# Reshaping a nanobody against a PilZ domain-containing protein

The target is a PilZ domain-containing protein from Acidobacteriota: MDRRKEYRLDIELSVRIWGVDRNARPFAELVRATSVSDSGAVLLDVHSKLHAGEVLDVQHEARKAQFRVVWTRPGEMGIQALPREAPIFAVGMPKTFEMAGTG

The starting nanobody, numbered sequentially along its chain: QVQLQESGGGLVQPGGSLRLSCAASGFTISTTDMRWYRQAPGEEREFVAFISKYDGFANYADSVKGRFTISRDNGKNTLYLQMNSLKPEDTAVYFCVAQLSSLGPSWGQGTQVTVSS

A model of the two together, with the target as the first chain:
């Protein structure tokens, strides 16, 4: 599979997010992530108020990484992993995508 | 005891420059996510800049990209914000914020920056 292009999965994952909001106050909440890729996601039902450019921590299962906010809209935000972060959404994605074709 | 002391604010003409400092004690800046926020009168606080504890990667609010630079001096345990090409809309109290993982954020008392002709 060509990994030079990022693919996005239209699935929903539960993720924990935390950091400092736009009023310099701590926040932590459990939200849903969708449209996930190795480096990005859309967060849904987000109550914390952040601005584009802010950085937050995101945890999926046992893995965490830092992401920047790319865009916001009411209850939603697009996020992108900082450049050196290892993917946190890709673990458990089956290489068996190719295996499903063995039948 | 975590303490943050901002300094370096003042009155400056449009187009001018200032460098803000944030002296930290009680923790090590080089291993802490650090941020600058600002607050103009009657407004909510606004994110300005971030520097990562892992590798020093910096990220900025769109309104300051290309004009402001966040940096740190690990030997002095001090965070900086270099502000160039200042505009009247940059007038605000600027706050240094330390995100400590187990204690939540700590923040300083702020330093006033006023950009006026």
């Amino acid at each position: 599979m060509d990994r030079r292009k990022e693919y996005r999965l239209d699935i929903e994952l539960s993720v924990r997010i935390w950091g400092v909001d736009r009023n310099a106050r701590p926040f932590a909440e459990l939200v849903r992530a969708t449209s996930v890729s190795d480096s990005g996601a859309v967060l849904l039902d987000v109550h914390s108020k952040l601005h584009a450019g802010e950085v937050l921590d995101v945890q999926h299962e046992a893995r965490k990484a830092q992401f920047r906010v790319v865009w916001t809209r009411p209850g939603e935000m697009g996020i992108q992993a900082l450049p050196r972060e290892a993917p946190i959404f890709a673990v458990g994605m089956p290489k068996t995508f190719e295996m499903a074709g063995t039948g | 005891q975590v303490q943050l002391q901002e300094s370096g604010g003042g009155l400056v003409q449009p187009g001018g420059s200032l460098r803000l400092s944030c002296a930290a004690s009680g923790f090590t800046i080089s291993t802490t996510d650090m941020r600058w926020y600002r607050q103009a009168p009657g407004e909510e606080r606004e994110f300005v800049a971030f520097i990562s504890k892992y590798d020093g990667f910096a990220n900025y609010a769109d309104s300051v990209k290309g004009r402001f630079t966040i940096s740190r001096d690990n030997g002095k345990n001090t965070l900086y914000l270099q502000m160039n090409s200042l505009k009247p809309e940059d007038t605000a109290v600027y706050f240094c914020v330390a995100q400590l993982s187990s204690l939540g954020p700590s923040w300083g008392q702020g330093t006033q920056v006023t950009v006026s002709s």

All structures and changes in binding here come from computation, not measurement.

## CDR1 and CDR2

Q: Round 1 tries D33K+R35L+F50L. Binder Asp33 hydrogen-bonds to target Gln66, near the like-charged Asp57. Binder Arg35 touches target Val20 and hydrogen-bonds to the backbone of Val55, which binder Phe50 also touches. What happens?

A: Computed binding goes down sharply, and no reliable complex emerges. Leucine cannot replace arginine's hydrogen bond, which may contribute. The starting design remains the parent sequence, the best so far.

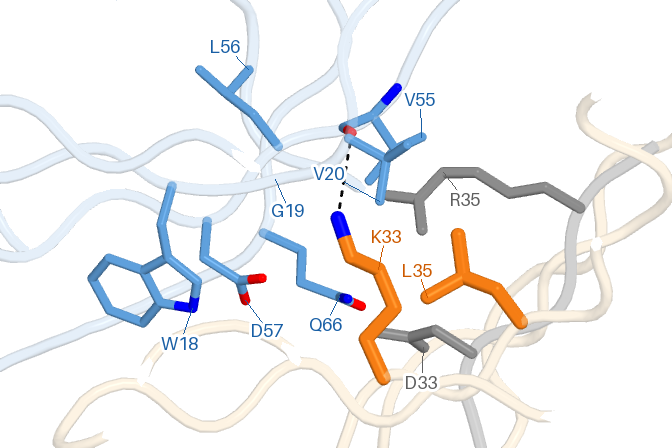
D33K+R35L near target Val20, Val55, Asp57 and Gln66, with old side chains gray, new ones orange and target residues blue. The close-ups each come from a single predicted structure, whose polar contacts are dashed; the description keeps to bonds found in a majority of the models.

Q: Binder Ser52 hydrogen-bonds to target Gln66, Phe57 rests on target Leu82 and Pro83, and Val97 grazes target Ala24. What does S52G+F57I+V97D do?

A: It gives a far poorer predicted binder, whose placement is uncertain. Losing both a hydrogen-bonding hydroxyl and an aromatic ring may be responsible.

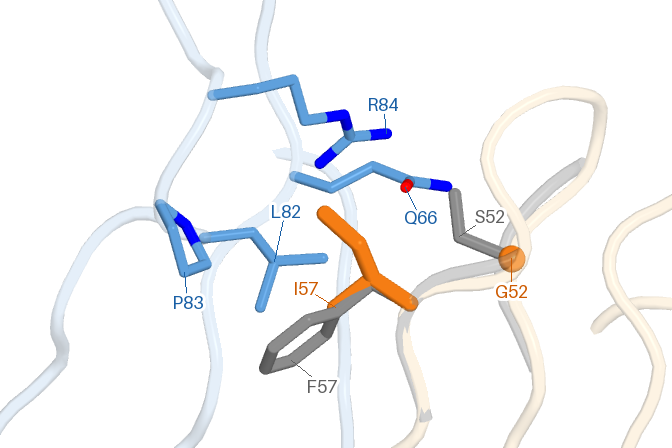
S52G+F57I, overlaid on the earlier pose, near target Gln66, Leu82 and Pro83.

## CDR2 and CDR3

Q: F57Y+Q99R changes the ring on target Leu82 and Pro83, and the glutamine against target Val20. Better or poorer?

A: Computed binding goes up, making this the parent sequence. Binder Tyr57 keeps the ring's contacts, while Arg99 hydrogen-bonds to the target backbone at Gly19 and Phe27, a possible source of the gain.

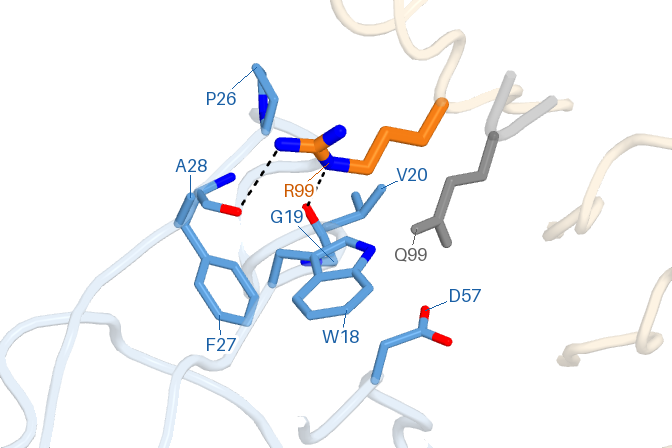
Q99R beside target Gly19, Val20 and Phe27.

Q: Round 4 brings S52N+K53R+S102E. Binder Ser52 bonds to target Gln66, while Lys53 and Ser102 have no lasting partners. What follows?

A: This is a better predicted binder, and all three swaps carry forward. Binder Asn52 keeps the hydrogen bond, Glu102 remains unengaged, and Arg53 forms a salt bridge with target Asp57. That charge pairing is the likeliest help.

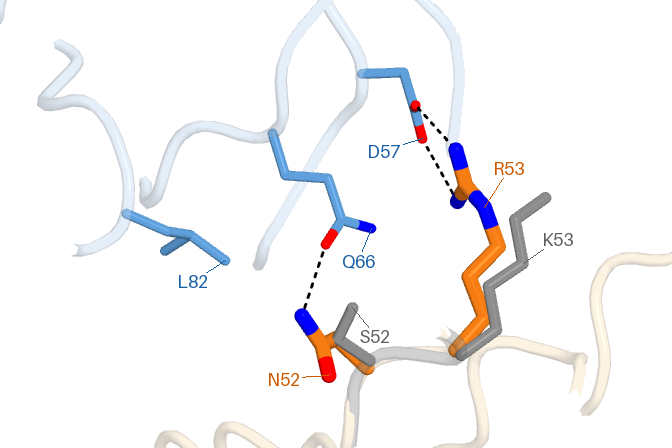
S52N+K53R beside target Asp57 and Gln66.

Q: Binder Arg99 contacts target Trp18, Gly19, Val20, Pro26 and Phe27, and binder Pro105 lies on target Arg25 and Pro26. How does R99Q+P105I fare?

A: Computed binding goes up, giving a new parent sequence. Binder Gln99 touches target Gly19 and Val20 without arginine's backbone bonds, and Ile105 keeps proline's partners. Elsewhere, binder Glu102 gains a salt bridge to target Arg16, and Glu44 a hydrogen bond to target Asn23. Perhaps CDR3 settles better without the rigid proline.

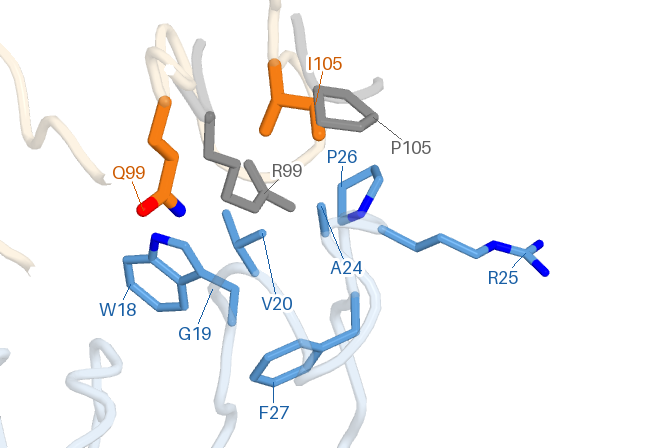
R99Q+P105I near target Gly19, Val20, Arg25 and Pro26.

Q: Binder Arg35 holds target Val20 and Val55, and Leu103 lies across target Pro26, Phe27 and Ala28. What about R35M+L103F?

A: Computed binding drops steeply, with no dependable arrangement of the chains. Methionine cannot donate arginine's hydrogen bond, and phenylalanine may be too bulky.

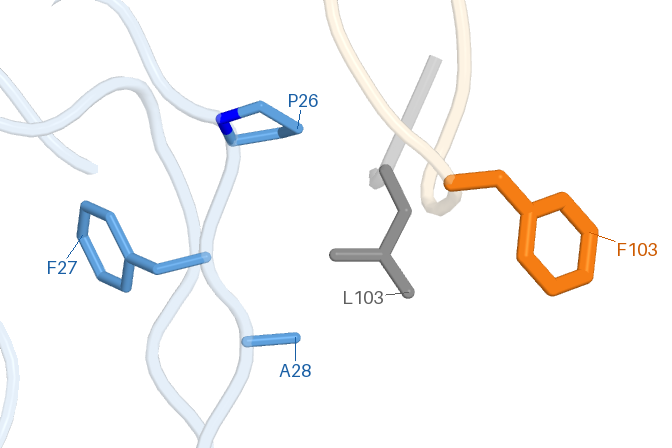
L103F, overlaid on the earlier pose, near target Pro26, Phe27 and Ala28.

Q: Binder Arg53 pairs with target Asp57, Asn59 bonds to the backbone of target Gly53, and Glu102 pairs with target Arg16 while touching Trp18 and Ala28. What comes of R53H+N59Q+E102L?

A: A much poorer predicted binder results. Binder His53 has no stable contact, Gln59 moves onto target Val55 and Arg68, and Leu102 keeps only the packing. The lost salt bridges and backbone bond probably add up.

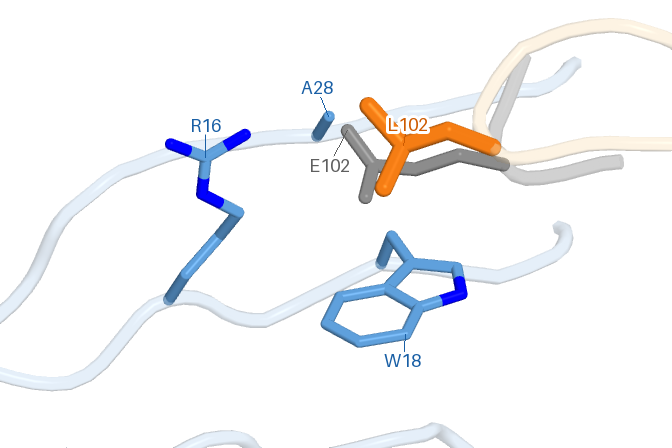
E102L beside target Arg16, Trp18 and Ala28.

## Around target Val55 and the flanking contacts

Q: F50N+Y57L replaces the binder's ring on target Val55 and its ring on target Leu82 and Pro83. Which way does the prediction move?

A: Computed binding goes far down. Binder Asn50 bonds to target Gln66, Leu57 shifts to target Arg84, and Tyr37 loses its backbone bond to target Asp21. New polar contacts apparently cannot replace broad aromatic packing.

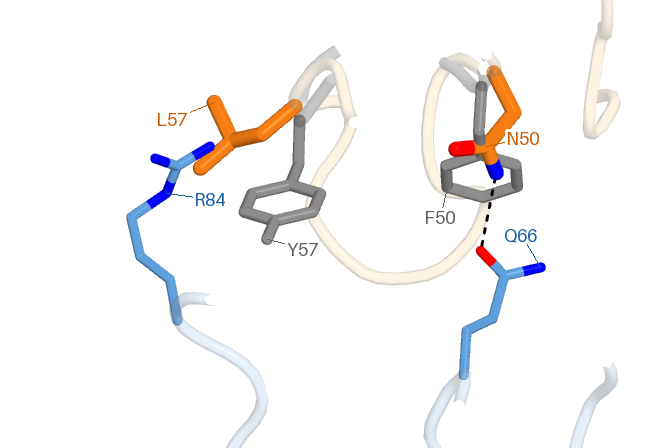
F50N+Y57L near target Gln66 and Arg84, with the old binder overlaid on the new pose.

Q: Round 9 is R35K+E102Q, changing the arginine on target Val20 and Val55 and the glutamate paired with target Arg16. What results?

A: The variant is a far poorer predicted binder. Its Lys35 only brushes the valines, and its Gln102 retains just target Trp18. Positive charge alone seems insufficient at position 35, though the lost salt bridge clouds that reading.

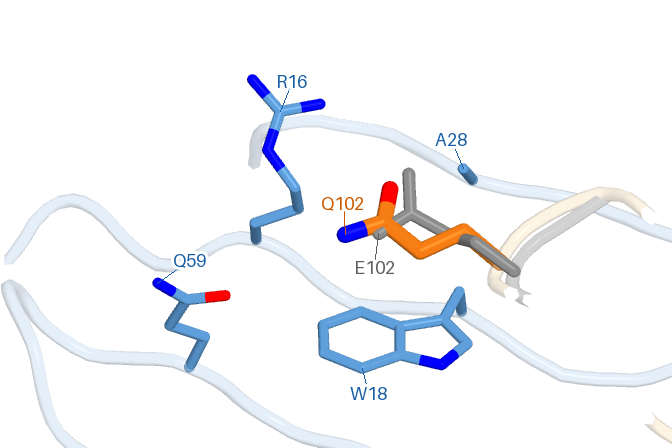
E102Q near target Arg16, Trp18 and Ala28.

Q: And R35L+Y57L, which puts leucines where the binder meets target Val20 and Val55, and target Leu82 and Pro83?

A: Computed binding falls heavily, leaving no trustworthy structure. Hydrophobic character alone may not substitute for a backbone bond and a flat ring.

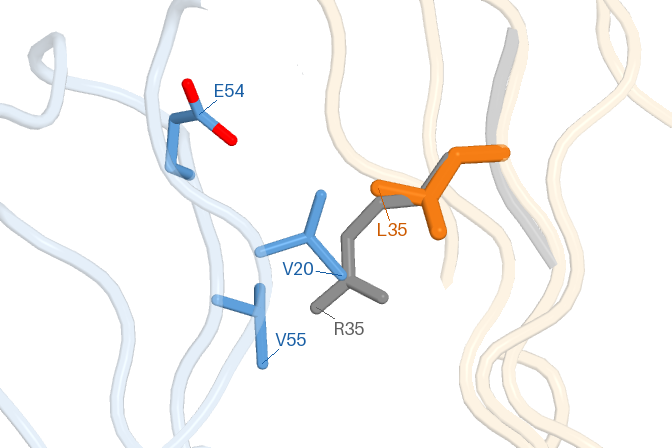
R35L, overlaid on the earlier pose, near target Val20, Glu54 and Val55.

Q: R35L+E102Y combines that swap beside target Val55 with replacing the glutamate on target Arg16, Trp18 and Ala28. What now?

A: This is a much poorer predicted binder, with no reliable contacts to inspect. Suspicion falls on losing binder Arg35, though that change is never tested alone.

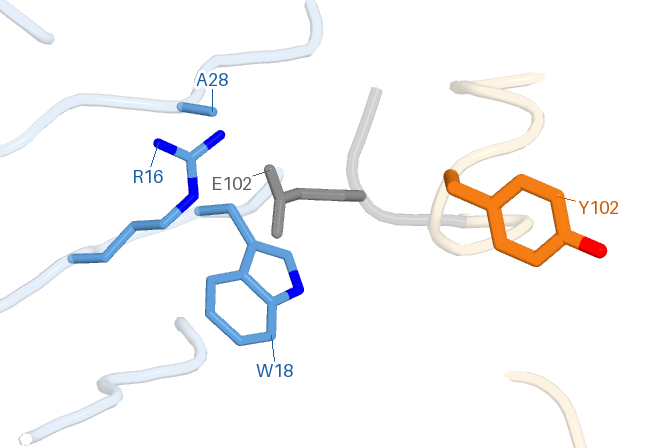
E102Y, overlaid on the earlier pose, near target Arg16, Trp18 and Ala28.

Q: Binder Arg53 pairs with target Asp57 but sits near the target's positive Lys64, while binder Tyr57 covers target Leu82 and Pro83. How does R53V+Y57M do?

A: Computed binding goes down greatly. Binder Val53 finds no lasting partner, and Met57 slides to target Pro83 and Arg84. Any relief from repulsion seems outweighed by losing the salt bridge and ring.

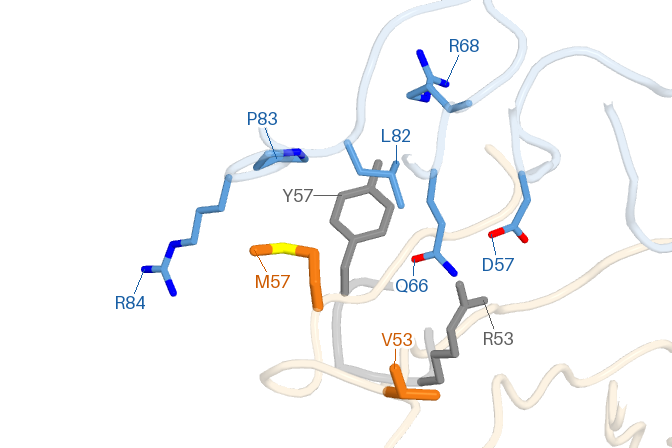
R53V+Y57M near target Asp57, Leu82, Pro83 and Arg84.

## CDR3 with the other loops

Q: E102M+I105A changes the binder's salt-bridge partner for target Arg16 and its isoleucine on target Arg25 and Pro26. What is the effect?

A: Computed binding holds about level, and the parent sequence stays. Binder Met102 lies against target Arg16, Trp18 and Ala28, while Ala105 keeps target Pro26. Packing, including new contacts from binder Phe95 and Val97, may offset the missing salt bridge.

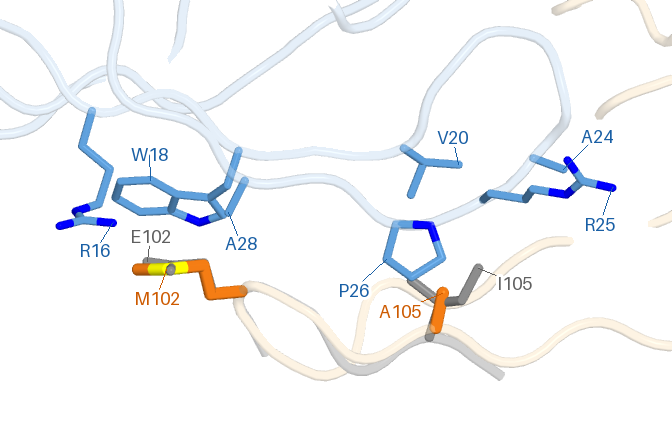
E102M+I105A near target Arg16, Trp18, Arg25 and Pro26.

Q: Binder Asp33 bonds to target Gln66 near the negative Asp57, and binder Leu103 spans target Pro26 through Ala28. What does D33R+L103Y bring?

A: It makes a far poorer predicted binder. Binder Arg33 keeps the hydrogen bond and pairs with target Asp57. Binder Tyr103 bonds to target Arg16 but leaves Pro26 and Phe27, and binder Glu44 releases target Asn23. Those losses may outweigh the improved charge match.

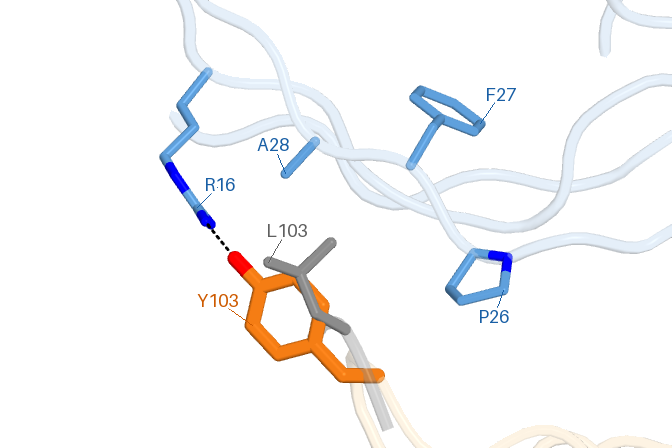
L103Y near target Arg16, Pro26, Phe27 and Ala28.

Q: Round 15 tries R53H+Q99I+E102V, altering the salt bridges to target Asp57 and Arg16 and the contact with target Gly19 and Val20. Up or down?

A: Computed binding goes down markedly, and the nanobody shifts position. Its His53 meets target Val55, Ile99 meets target Val20, and Val102 disengages. Binder Arg35 trades its bond to target Val55 for others, suggesting that the replaced residues help align the interface.

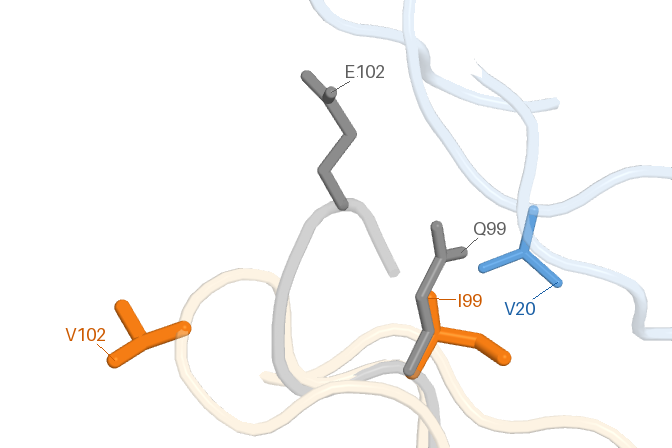
Q99I+E102V with target Val20, the old binder overlaid on the new pose.

Q: What about F50L+E102D, changing the ring on target Val55 and the glutamate on target Arg16, Trp18 and Ala28?

A: The result is a much poorer predicted binder. Binder Leu50 still touches target Val55, and Asp102 keeps the salt bridge but loses target Ala28. Binder Arg35 also loses its backbone bond, so smaller side chains may disturb the wider fit.

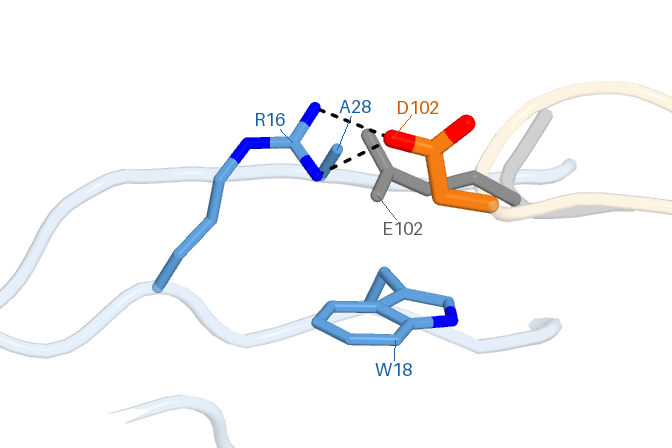
E102D beside target Arg16, Trp18 and Ala28.

Q: Binder Asn59 bonds to the backbone of target Gly53, and Leu103 covers target Pro26 through Ala28. Where does N59G+L103M land?

A: Computed binding goes down, though less steeply. Binder Met103 keeps leucine's partners while Gly59 loses contact, which points to the missing hydrogen bond.

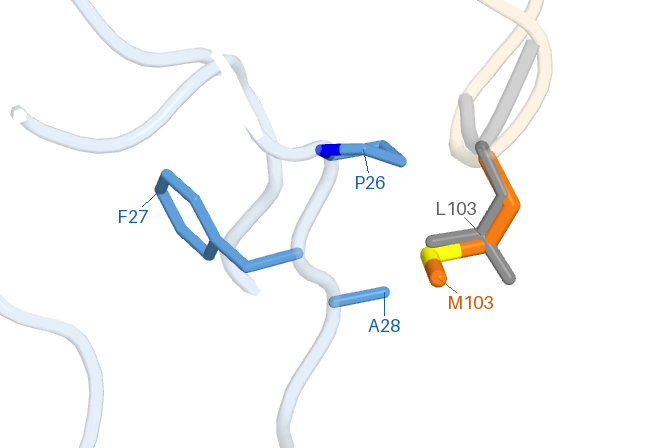
L103M against target Pro26, Phe27 and Ala28.

Q: F50R+N59Q+E102Y changes the binder's contacts with target Val55, Gly53 and Arg16, respectively. What happens?

A: It is a far poorer predicted binder that cannot be placed with confidence. Setting a charge against the target's nonpolar Val55 is one plausible cause.

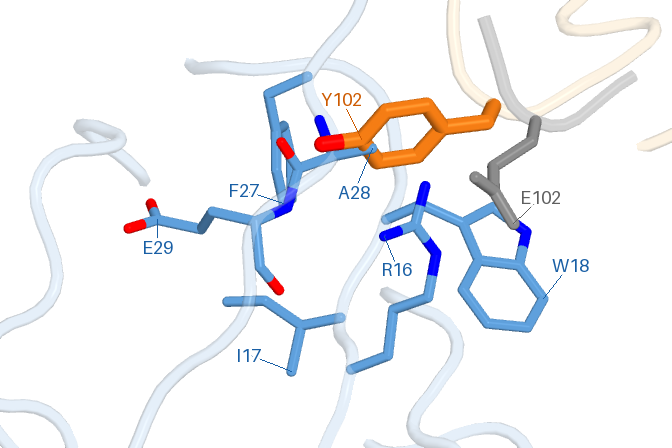
E102Y, overlaid on the earlier pose, near target Arg16, Trp18 and Ala28.

## The whole interface

The best design is the parent sequence from round 5, a far better predicted binder than the start. It carries S52N+K53R+F57Y+S102E+P105I: QVQLQESGGGLVQPGGSLRLSCAASGFTISTTDMRWYRQAPGEEREFVAFINRYDGYANYADSVKGRFTISRDNGKNTLYLQMNSLKPEDTAVYFCVAQLSELGISWGQGTQVTVSS

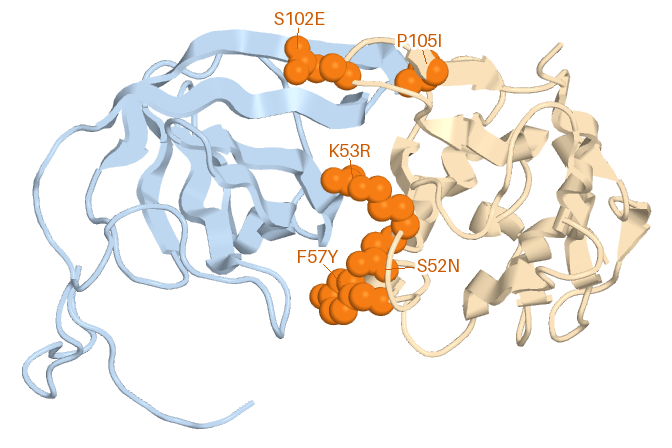
The final complex, with the target pale blue, the binder pale orange and side chains differing from the start as orange spheres.

Because swaps always come in groups, preferences at single positions are inferences. The predictions favor binder Arg35, Tyr37 and Asn59 bonding to the target backbone at Val55, Asp21 and Gly53, respectively. They also favor binder Arg53 opposite target Asp57, and small hydrogen-bonding side chains at binder positions 33 and 52 beside target Gln66.

For packing, they favor aromatic rings at binder positions 50 and 57, Gln99 on target Val20, and aliphatic side chains at 103 and 105 around target Pro26. Binder position 102 suits a long, unbranched glutamate or methionine reaching target Arg16, Trp18 and Ala28.

They disfavor replacing binder Arg35, even with lysine, removing Arg53 or Asn59, giving up the rings at 50 and 57, or adding a ring at 103.